Biochemist: A methionine ringed by acidic residues marks a helical site on our target, a ribbon-helix-helix protein of the CopG domain family. The target sequence is: MSTVLHRLSEEMGIEESELVSRGVRAYLRSELGKIEAQLYALCHKHGIKSIYELERAIEKGEVVESDVLDDLMRMDYLESEKTKLKNRLKDVK

The binder is a nanobody, numbered sequentially rather than by an antibody scheme, and it starts as: QVQLVETGGGLVQAGGSLRLSCATSGFIDSIAYSGWYRQAPGKERELVASILLSGRTFYADSVKGRFTISRDNAKNTISLEMNSLKPDDTAVYYCNIIDISNFGKENWGQGTQVTVSS

Co-folded model of the target and the binder:
Amino acid sequence: MSTVLHRLSEEMGIEESELVSRGVRAYLRSELGKIEAQLYALCHKHGIKSIYELERAIEKGEVVESDVLDDLMRMDYLESEKTKLKNRLKDVK
Amino acid sequence: QVQLVETGGGLVQAGGSLRLSCATSGFIDSIAYSGWYRQAPGKERELVASILLSGRTFYADSVKGRFTISRDNAKNTISLEMNSLKPDDTAVYYCNIIDISNFGKENWGQGTQVTVSS
């Protein structure tokens, strides 16, 4: 592991710490893309742009919560994960 | 296996208050969904209040402004504070919890009786 990092650092002309930072950032962006794709698919299934539209529809009585509970719960979880990933990206120097 | 222990039910006069609590036993990572449901004799079980992982809450119209759902993530407990109780609130109240690691598995308590006398 460390010998590969050192070799790549020399070959690419990038400091080891910067190479690690770029790799971590790329990983976090890839994970964020997966979350966003899942959110998009769930929202598209319900004809909405975000969980807020579904939340409002439930509050107005236009949608019964129990009919959409699984997707609502998944959207809520994915929004939480999205926020965590965005915060982690901010912490990578 | 997750087990739920419901407490706080009982007999109360109309206008009174009760606080229901639902404590989990066994291992869970975090609560993705918590709901309080109720079932009166001869009726279907109905959702009273729910709270999601993010803290989003939903209430049945019949209890809005009177009931408050809350959770304590550190203790993995869910509470339902019931104020201004009416005889129509008489039912067996059930806690339902879904763990973040297993979205397909609902965990139900055995219920606690709430009786509101006029």

Structural biologist: Every structure and outcome here is a model's prediction, not an experimental finding. That methionine, target M73, meets binder A32 and Y33 in CDR1 and I98 and F103 in CDR3. The binder's CDR2 faces the target acids E55, E65 and D76.

Biochemist: Can Y33->F + L53->P be regarded as beneficial for engaging the target?

Structural biologist: No, it is predicted to be highly detrimental. Binder Y33 rests against target L69 and M73, while L53 touches target Y77 and hydrogen-bonds through its backbone to D76. The variant has no reliable pose. Proline lacks a backbone NH and may break that bond, though the lost tyrosine hydroxyl could also matter.

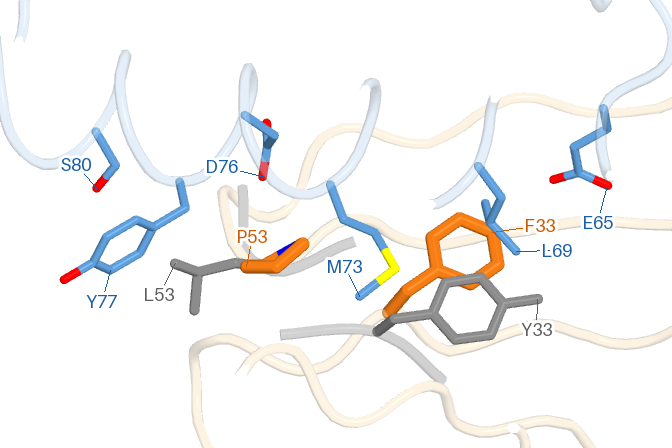
Y33->F + L53->P near target L69, M73, D76 and Y77, with old side chains gray, new ones orange and target residues blue. Dashes in these pictures mark polar contacts in a single prediction; a bond that most other predictions lack is treated as absent in the text.

Biochemist: What is the impact of S50->T + F58->H on binding strength?

Structural biologist: Predicted strength falls sharply. In CDR2, S50 hydrogen-bonds to target E65, and F58 lies against target E55, I58 and L72. The mutant cannot be placed with confidence. Threonine's extra methyl might crowd the bond, or histidine might be too polar for that patch.

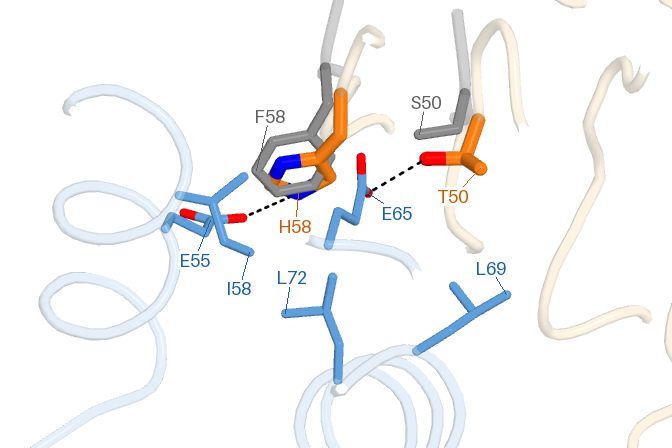
S50->T + F58->H beside target E55, I58, E65 and L72.

Biochemist: Give me a call on L53->T + F58->W: keep, cut or indifferent?

Structural biologist: Cut; modelled binding is far worse. A small polar side chain replaces the leucine on target Y77, and a bulkier ring replaces the phenylalanine on target I58 and L72. No dependable pose emerges to show which does the harm.

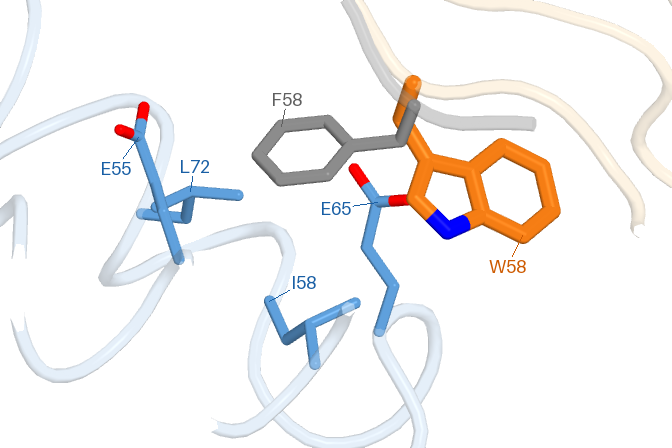
F58->W with target E55, I58, E65 and L72.

Biochemist: Is Y33->H + L52->I beneficial?

Structural biologist: No, it is computed to be very detrimental. Binder Y33 covers target L69 and M73, and L52 meets target L72 and D76; their replacements have no trustworthy placement. Histidine offers less nonpolar surface and isoleucine branches nearer the backbone, so either might spoil the fit.

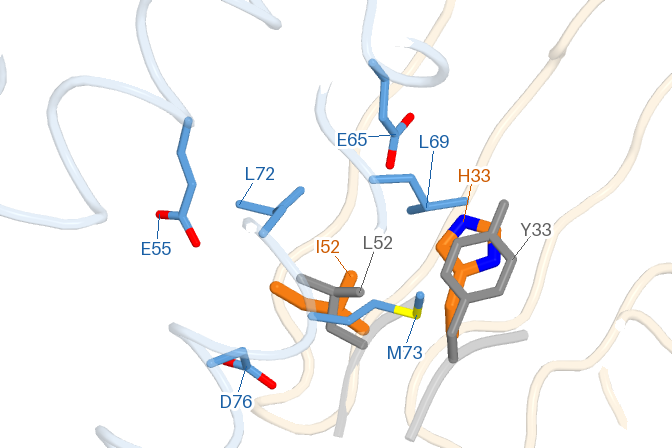
Y33->H + L52->I near target L69, L72, M73 and D76.

Biochemist: Still on the starting design, how does L53->F + R56->Y affect binding strength?

Structural biologist: Predicted strength increases, making this the running best. Binder F53 keeps the backbone bond to target D76 and the contact with Y77, and also reaches S80. Binder R56 gives up its contact with target I51 and salt bridges to E55 and D76; Y56 instead leans on target E55 and hydrogen-bonds to E59. Broader packing and the new bond may outweigh the lost charge pairing, but neither mutation can be credited alone.

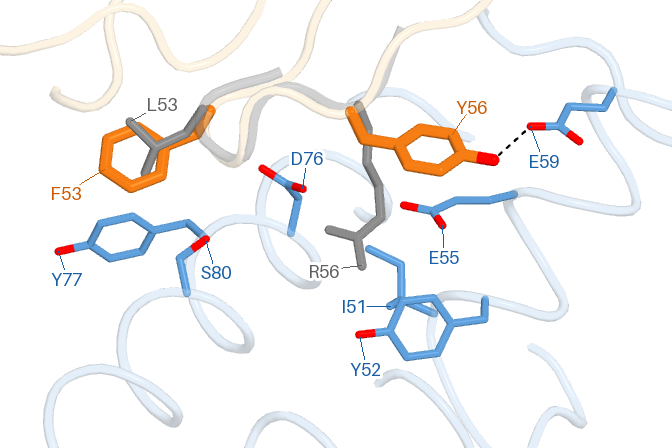
L53->F + R56->Y with target E55, E59, D76, Y77 and S80.

Biochemist: With those carried forward, what is your call on F53->W + E106->D?

Structural biologist: Cut; expected binding worsens. Binder W53 retains target D76 and Y77 but loses S80, so the larger ring may fit less well. In CDR3, E106 only grazes target L69, and D106 makes no lasting contact.

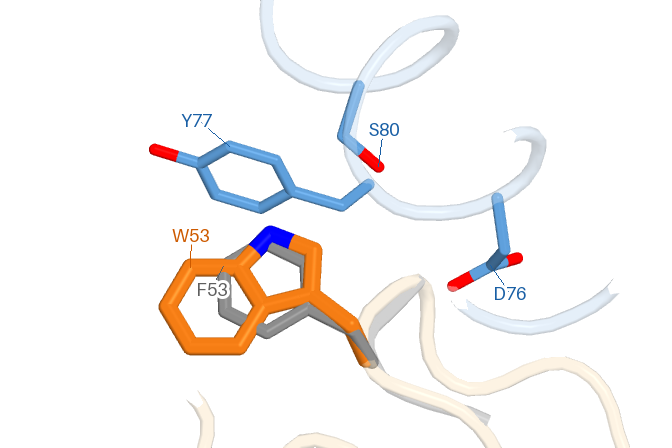
F53->W beside target D76, Y77 and S80.

Biochemist: Does F53->L + F58->I benefit engagement?

Structural biologist: No, the prediction is far worse. Restoring leucine at binder 53 loses target S80. At binder 58, isoleucine touches target I58 and E65, where phenylalanine spans E55, I58, E59 and L72. Binder Y56 gains a hydrogen bond to the backbone of target E55, which apparently cannot compensate.

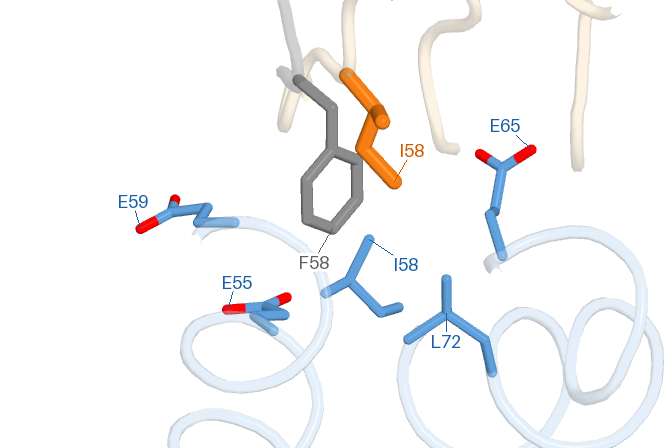
F58->I among target E55, I58, E59, E65 and L72.

Biochemist: What does A32->L + F58->D do to binding strength?

Structural biologist: Computed strength drops steeply. Binder A32 just brushes target M73, whereas L32 settles against M73 and Y77, and binder Y56 again bonds to the backbone of target E55. But D58 gives up the ring's packing and puts a negative charge near target E65. That repulsion is a plausible cause, although leucine's own effect remains unknown.

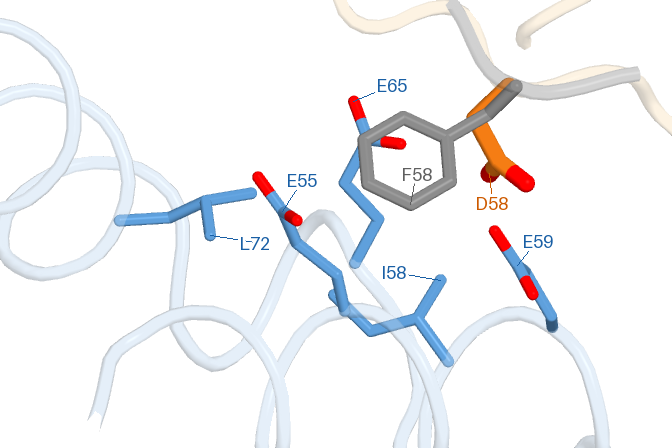
F58->D near target E55, I58, E59, E65 and L72.

Biochemist: Keep, cut or indifferent on F53->K + S54->E?

Structural biologist: Cut; predicted binding is much worse, with no credible pose. Binder S54 hydrogen-bonds to target D76 through both backbone and side chain, so glutamate would probably set acid against acid. Lysine also removes the binder ring that meets target Y77 and S80.

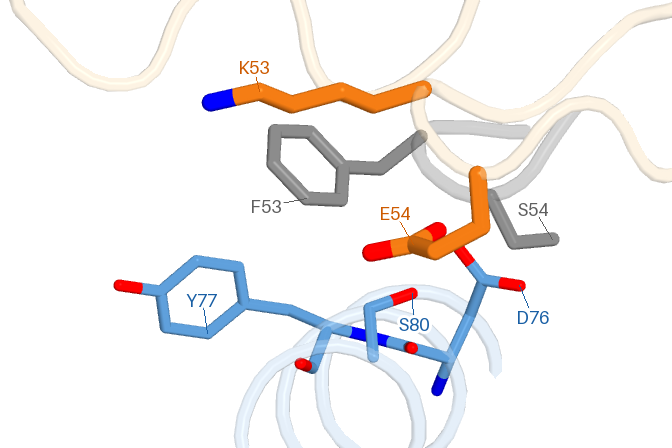
F53->K + S54->E laid onto the earlier design's pose, with target D76, Y77 and S80.

Biochemist: Can S50->K + F103->L be considered beneficial?

Structural biologist: No, it is modelled as severely detrimental, and its placement is uncertain. The binder loses the serine hydroxyl bonded to target E65 and the CDR3 ring lying on target M73 and R74. Lysine complements glutamate in charge but may be too long for this spot; the round cannot separate that from the loss of the ring.

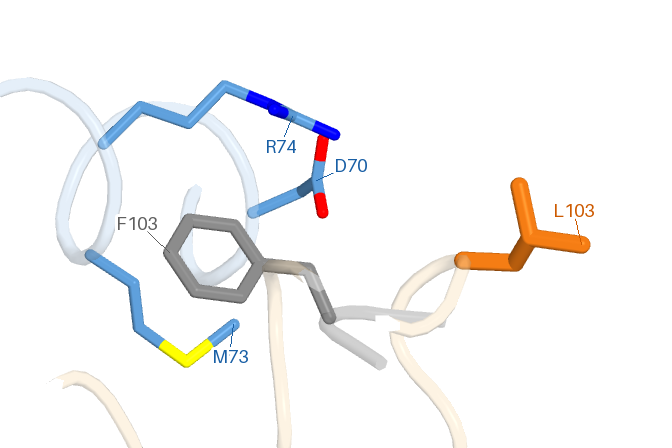
F103->L laid onto the earlier design's pose, with target D70, M73 and R74.

Biochemist: Identify the impact of S54->R + E106->G.

Structural biologist: Predicted binding strength decreases. Binder R54 keeps the backbone bond to target D76, trades the hydroxyl bond for salt bridges to E55 and D76, and reaches I51, E79 and S80. Binder G106 loses a marginal touch on target L69. These contacts do not explain the decline. Immobilizing a long arginine could be costly, or glycine could loosen CDR3.

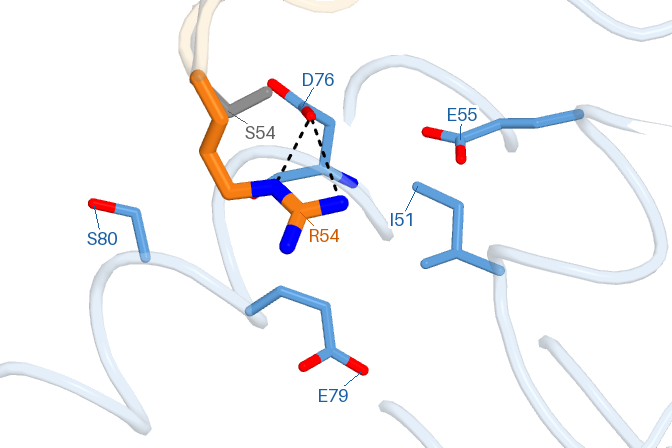
S54->R with target I51, E55, D76, E79 and S80.

Biochemist: Your call on Y33->F + F53->S?

Structural biologist: Cut; computed binding is far poorer, and no pose is convincing. In the running best, Y33 touches target E65, L69 and M73. Serine at binder 53 is probably too small to cover target Y77 and S80. Every replacement of Y33 so far has fared badly, but always alongside another mutation.

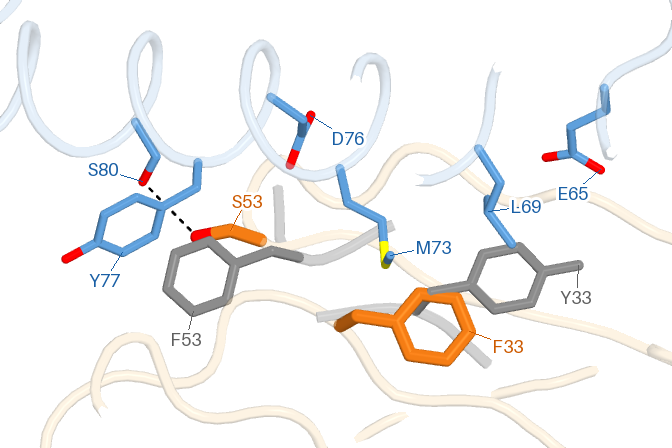
Y33->F + F53->S near target E65, L69, M73, Y77 and S80.

Biochemist: Is Y56->H + F58->L beneficial for engagement?

Structural biologist: No, it is predicted to be roughly inconsequential, so the running best stands. Binder H56 hydrogen-bonds to target E55 instead of E59 and touches the target's Y52. Binder L58 keeps target E55, I58 and E59 but loses L72. New hydrogen bonds link binder Y37 to target E65, and the backbones of binder Y59 and D61 to target E59. Gains and losses may simply cancel.

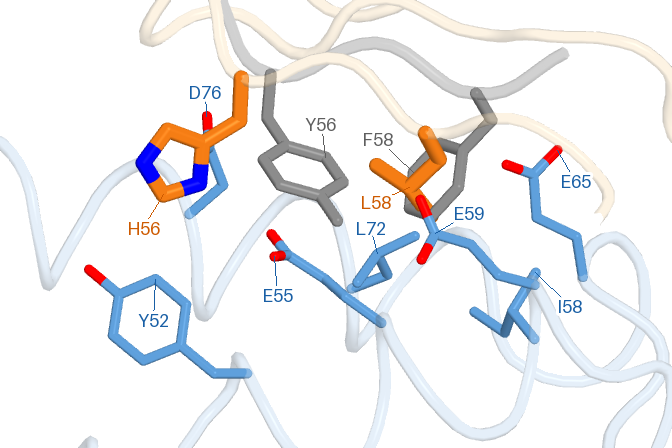
Y56->H + F58->L with target Y52, E55, I58, E59 and L72.

Biochemist: How does binding strength respond to S54->E + F58->A?

Structural biologist: Expected strength falls far below that of the running best, and the pose is unresolved. Glutamate removes the serine hydroxyl bonded to target D76 and probably repels that acid, while alanine removes most of the side chain covering target E55, I58, E59 and L72.

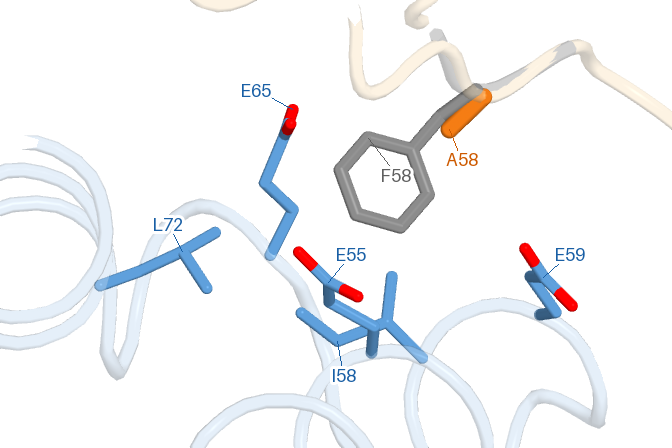
F58->A laid onto the earlier design's pose, with target E55, I58, E59 and L72.

Biochemist: What is the call on L52->Y + D99->L?

Structural biologist: Keep; predicted binding improves, and this becomes the running best. Binder Y52 keeps leucine's contacts with target L72 and D76, extends to L69 and M73, and hydrogen-bonds to E65. A ring tipped with a hydroxyl seems well suited to a nonpolar patch edged by an acid. Binder A32 now sits against target M73, while F58 lets go of target E55 and L72. Position 99 in CDR3 has no stable target contact before or after, though an indirect contribution is possible.

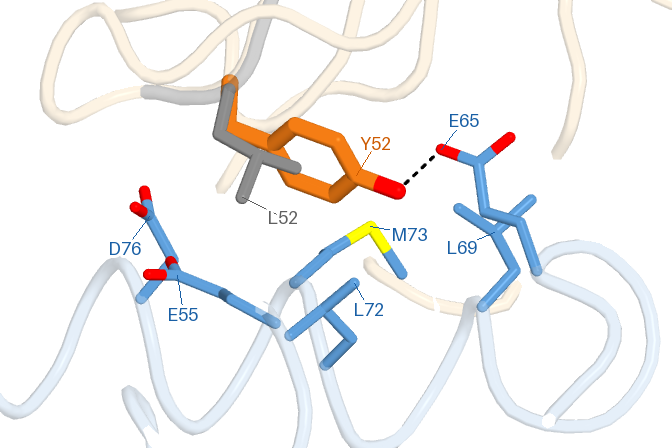
L52->Y with target E65, L69, L72, M73 and D76.

Biochemist: With binder Y52 and L99 in place, is S34->A + F58->L beneficial?

Structural biologist: Yes, it is predicted to be beneficial, and both mutations join the running best. Binder L58 touches target I58 and E65, just as F58 does by this stage, and framework L47 gains contact with target E65. Neither serine nor alanine at binder 34 steadily touches the target. Leucine may suffice now that binder Y52 covers target L72, but the contacts do not settle which mutation helps.

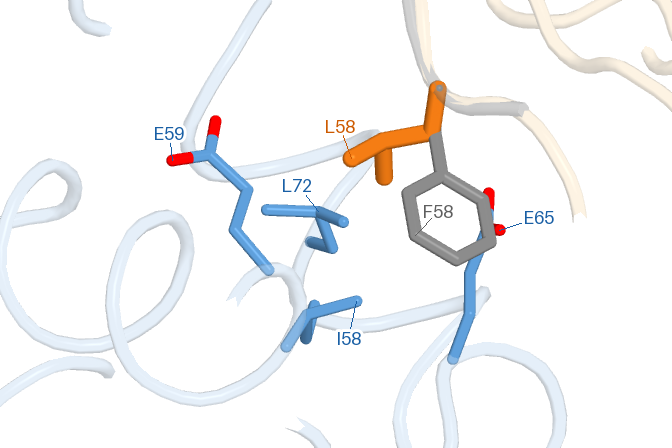
F58->L beside target I58, E59, E65 and L72.

Biochemist: What is the impact of Y52->V + G104->P?

Structural biologist: Modelled binding strength decreases greatly, leaving no reliable pose. Valine lacks the hydroxyl that bonds to target E65 and probably the reach to cover L69 and M73. Binder G104 only skims target D70, but proline there could distort CDR3.

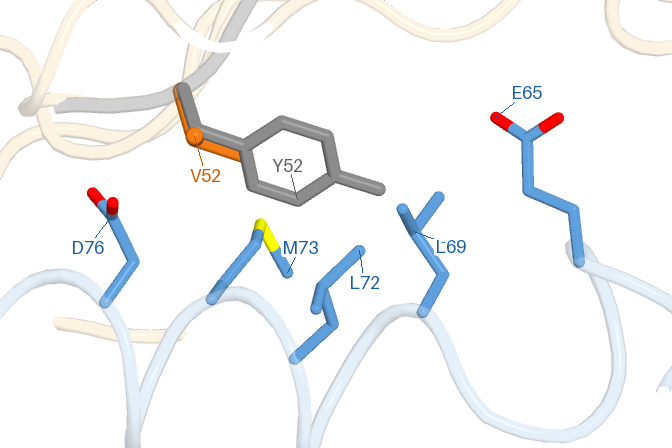
Y52->V near target E65, L69, L72, M73 and D76.

Biochemist: Which design comes out best overall?

Structural biologist: The one carrying S34->A + L52->Y + L53->F + R56->Y + F58->L + D99->L. It is predicted to bind far better than the start, with a confidently modelled interface. Its sequence is: QVQLVETGGGLVQAGGSLRLSCATSGFIDSIAYAGWYRQAPGKERELVASIYFSGYTLYADSVKGRFTISRDNAKNTISLEMNSLKPDDTAVYYCNIILISNFGKENWGQGTQVTVSS

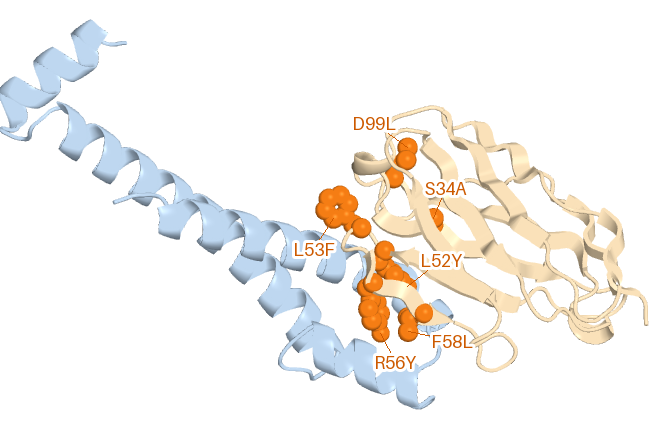
The whole final complex, with the target pale blue, the binder pale orange and side chains that differ from the start as orange spheres.

Biochemist: What does this target want from a binder?

Structural biologist: The predictions favor nonpolar cover over target L69, L72, M73 and Y77, with neutral hydrogen-bond donors for the surrounding acids. Binder A32, Y33, I98 and F103 gather around target M73, and binder I100 meets target Y77. In CDR2, the predictions favor tyrosine at 52 to span the patch and reach target E65, phenylalanine at 53 for target Y77 and S80, serines at 50 and 54 for target E65 and D76, and tyrosine at 56 for target E59. Binder position 58 suits leucine or phenylalanine.

They disfavor acids at binder 54 or 58, long basic side chains at 50 or 54, beta-branched residues at 52 or 58, proline or polar residues at 53, and replacing Y33. Because the mutations come in pairs, each of these preferences is an inference.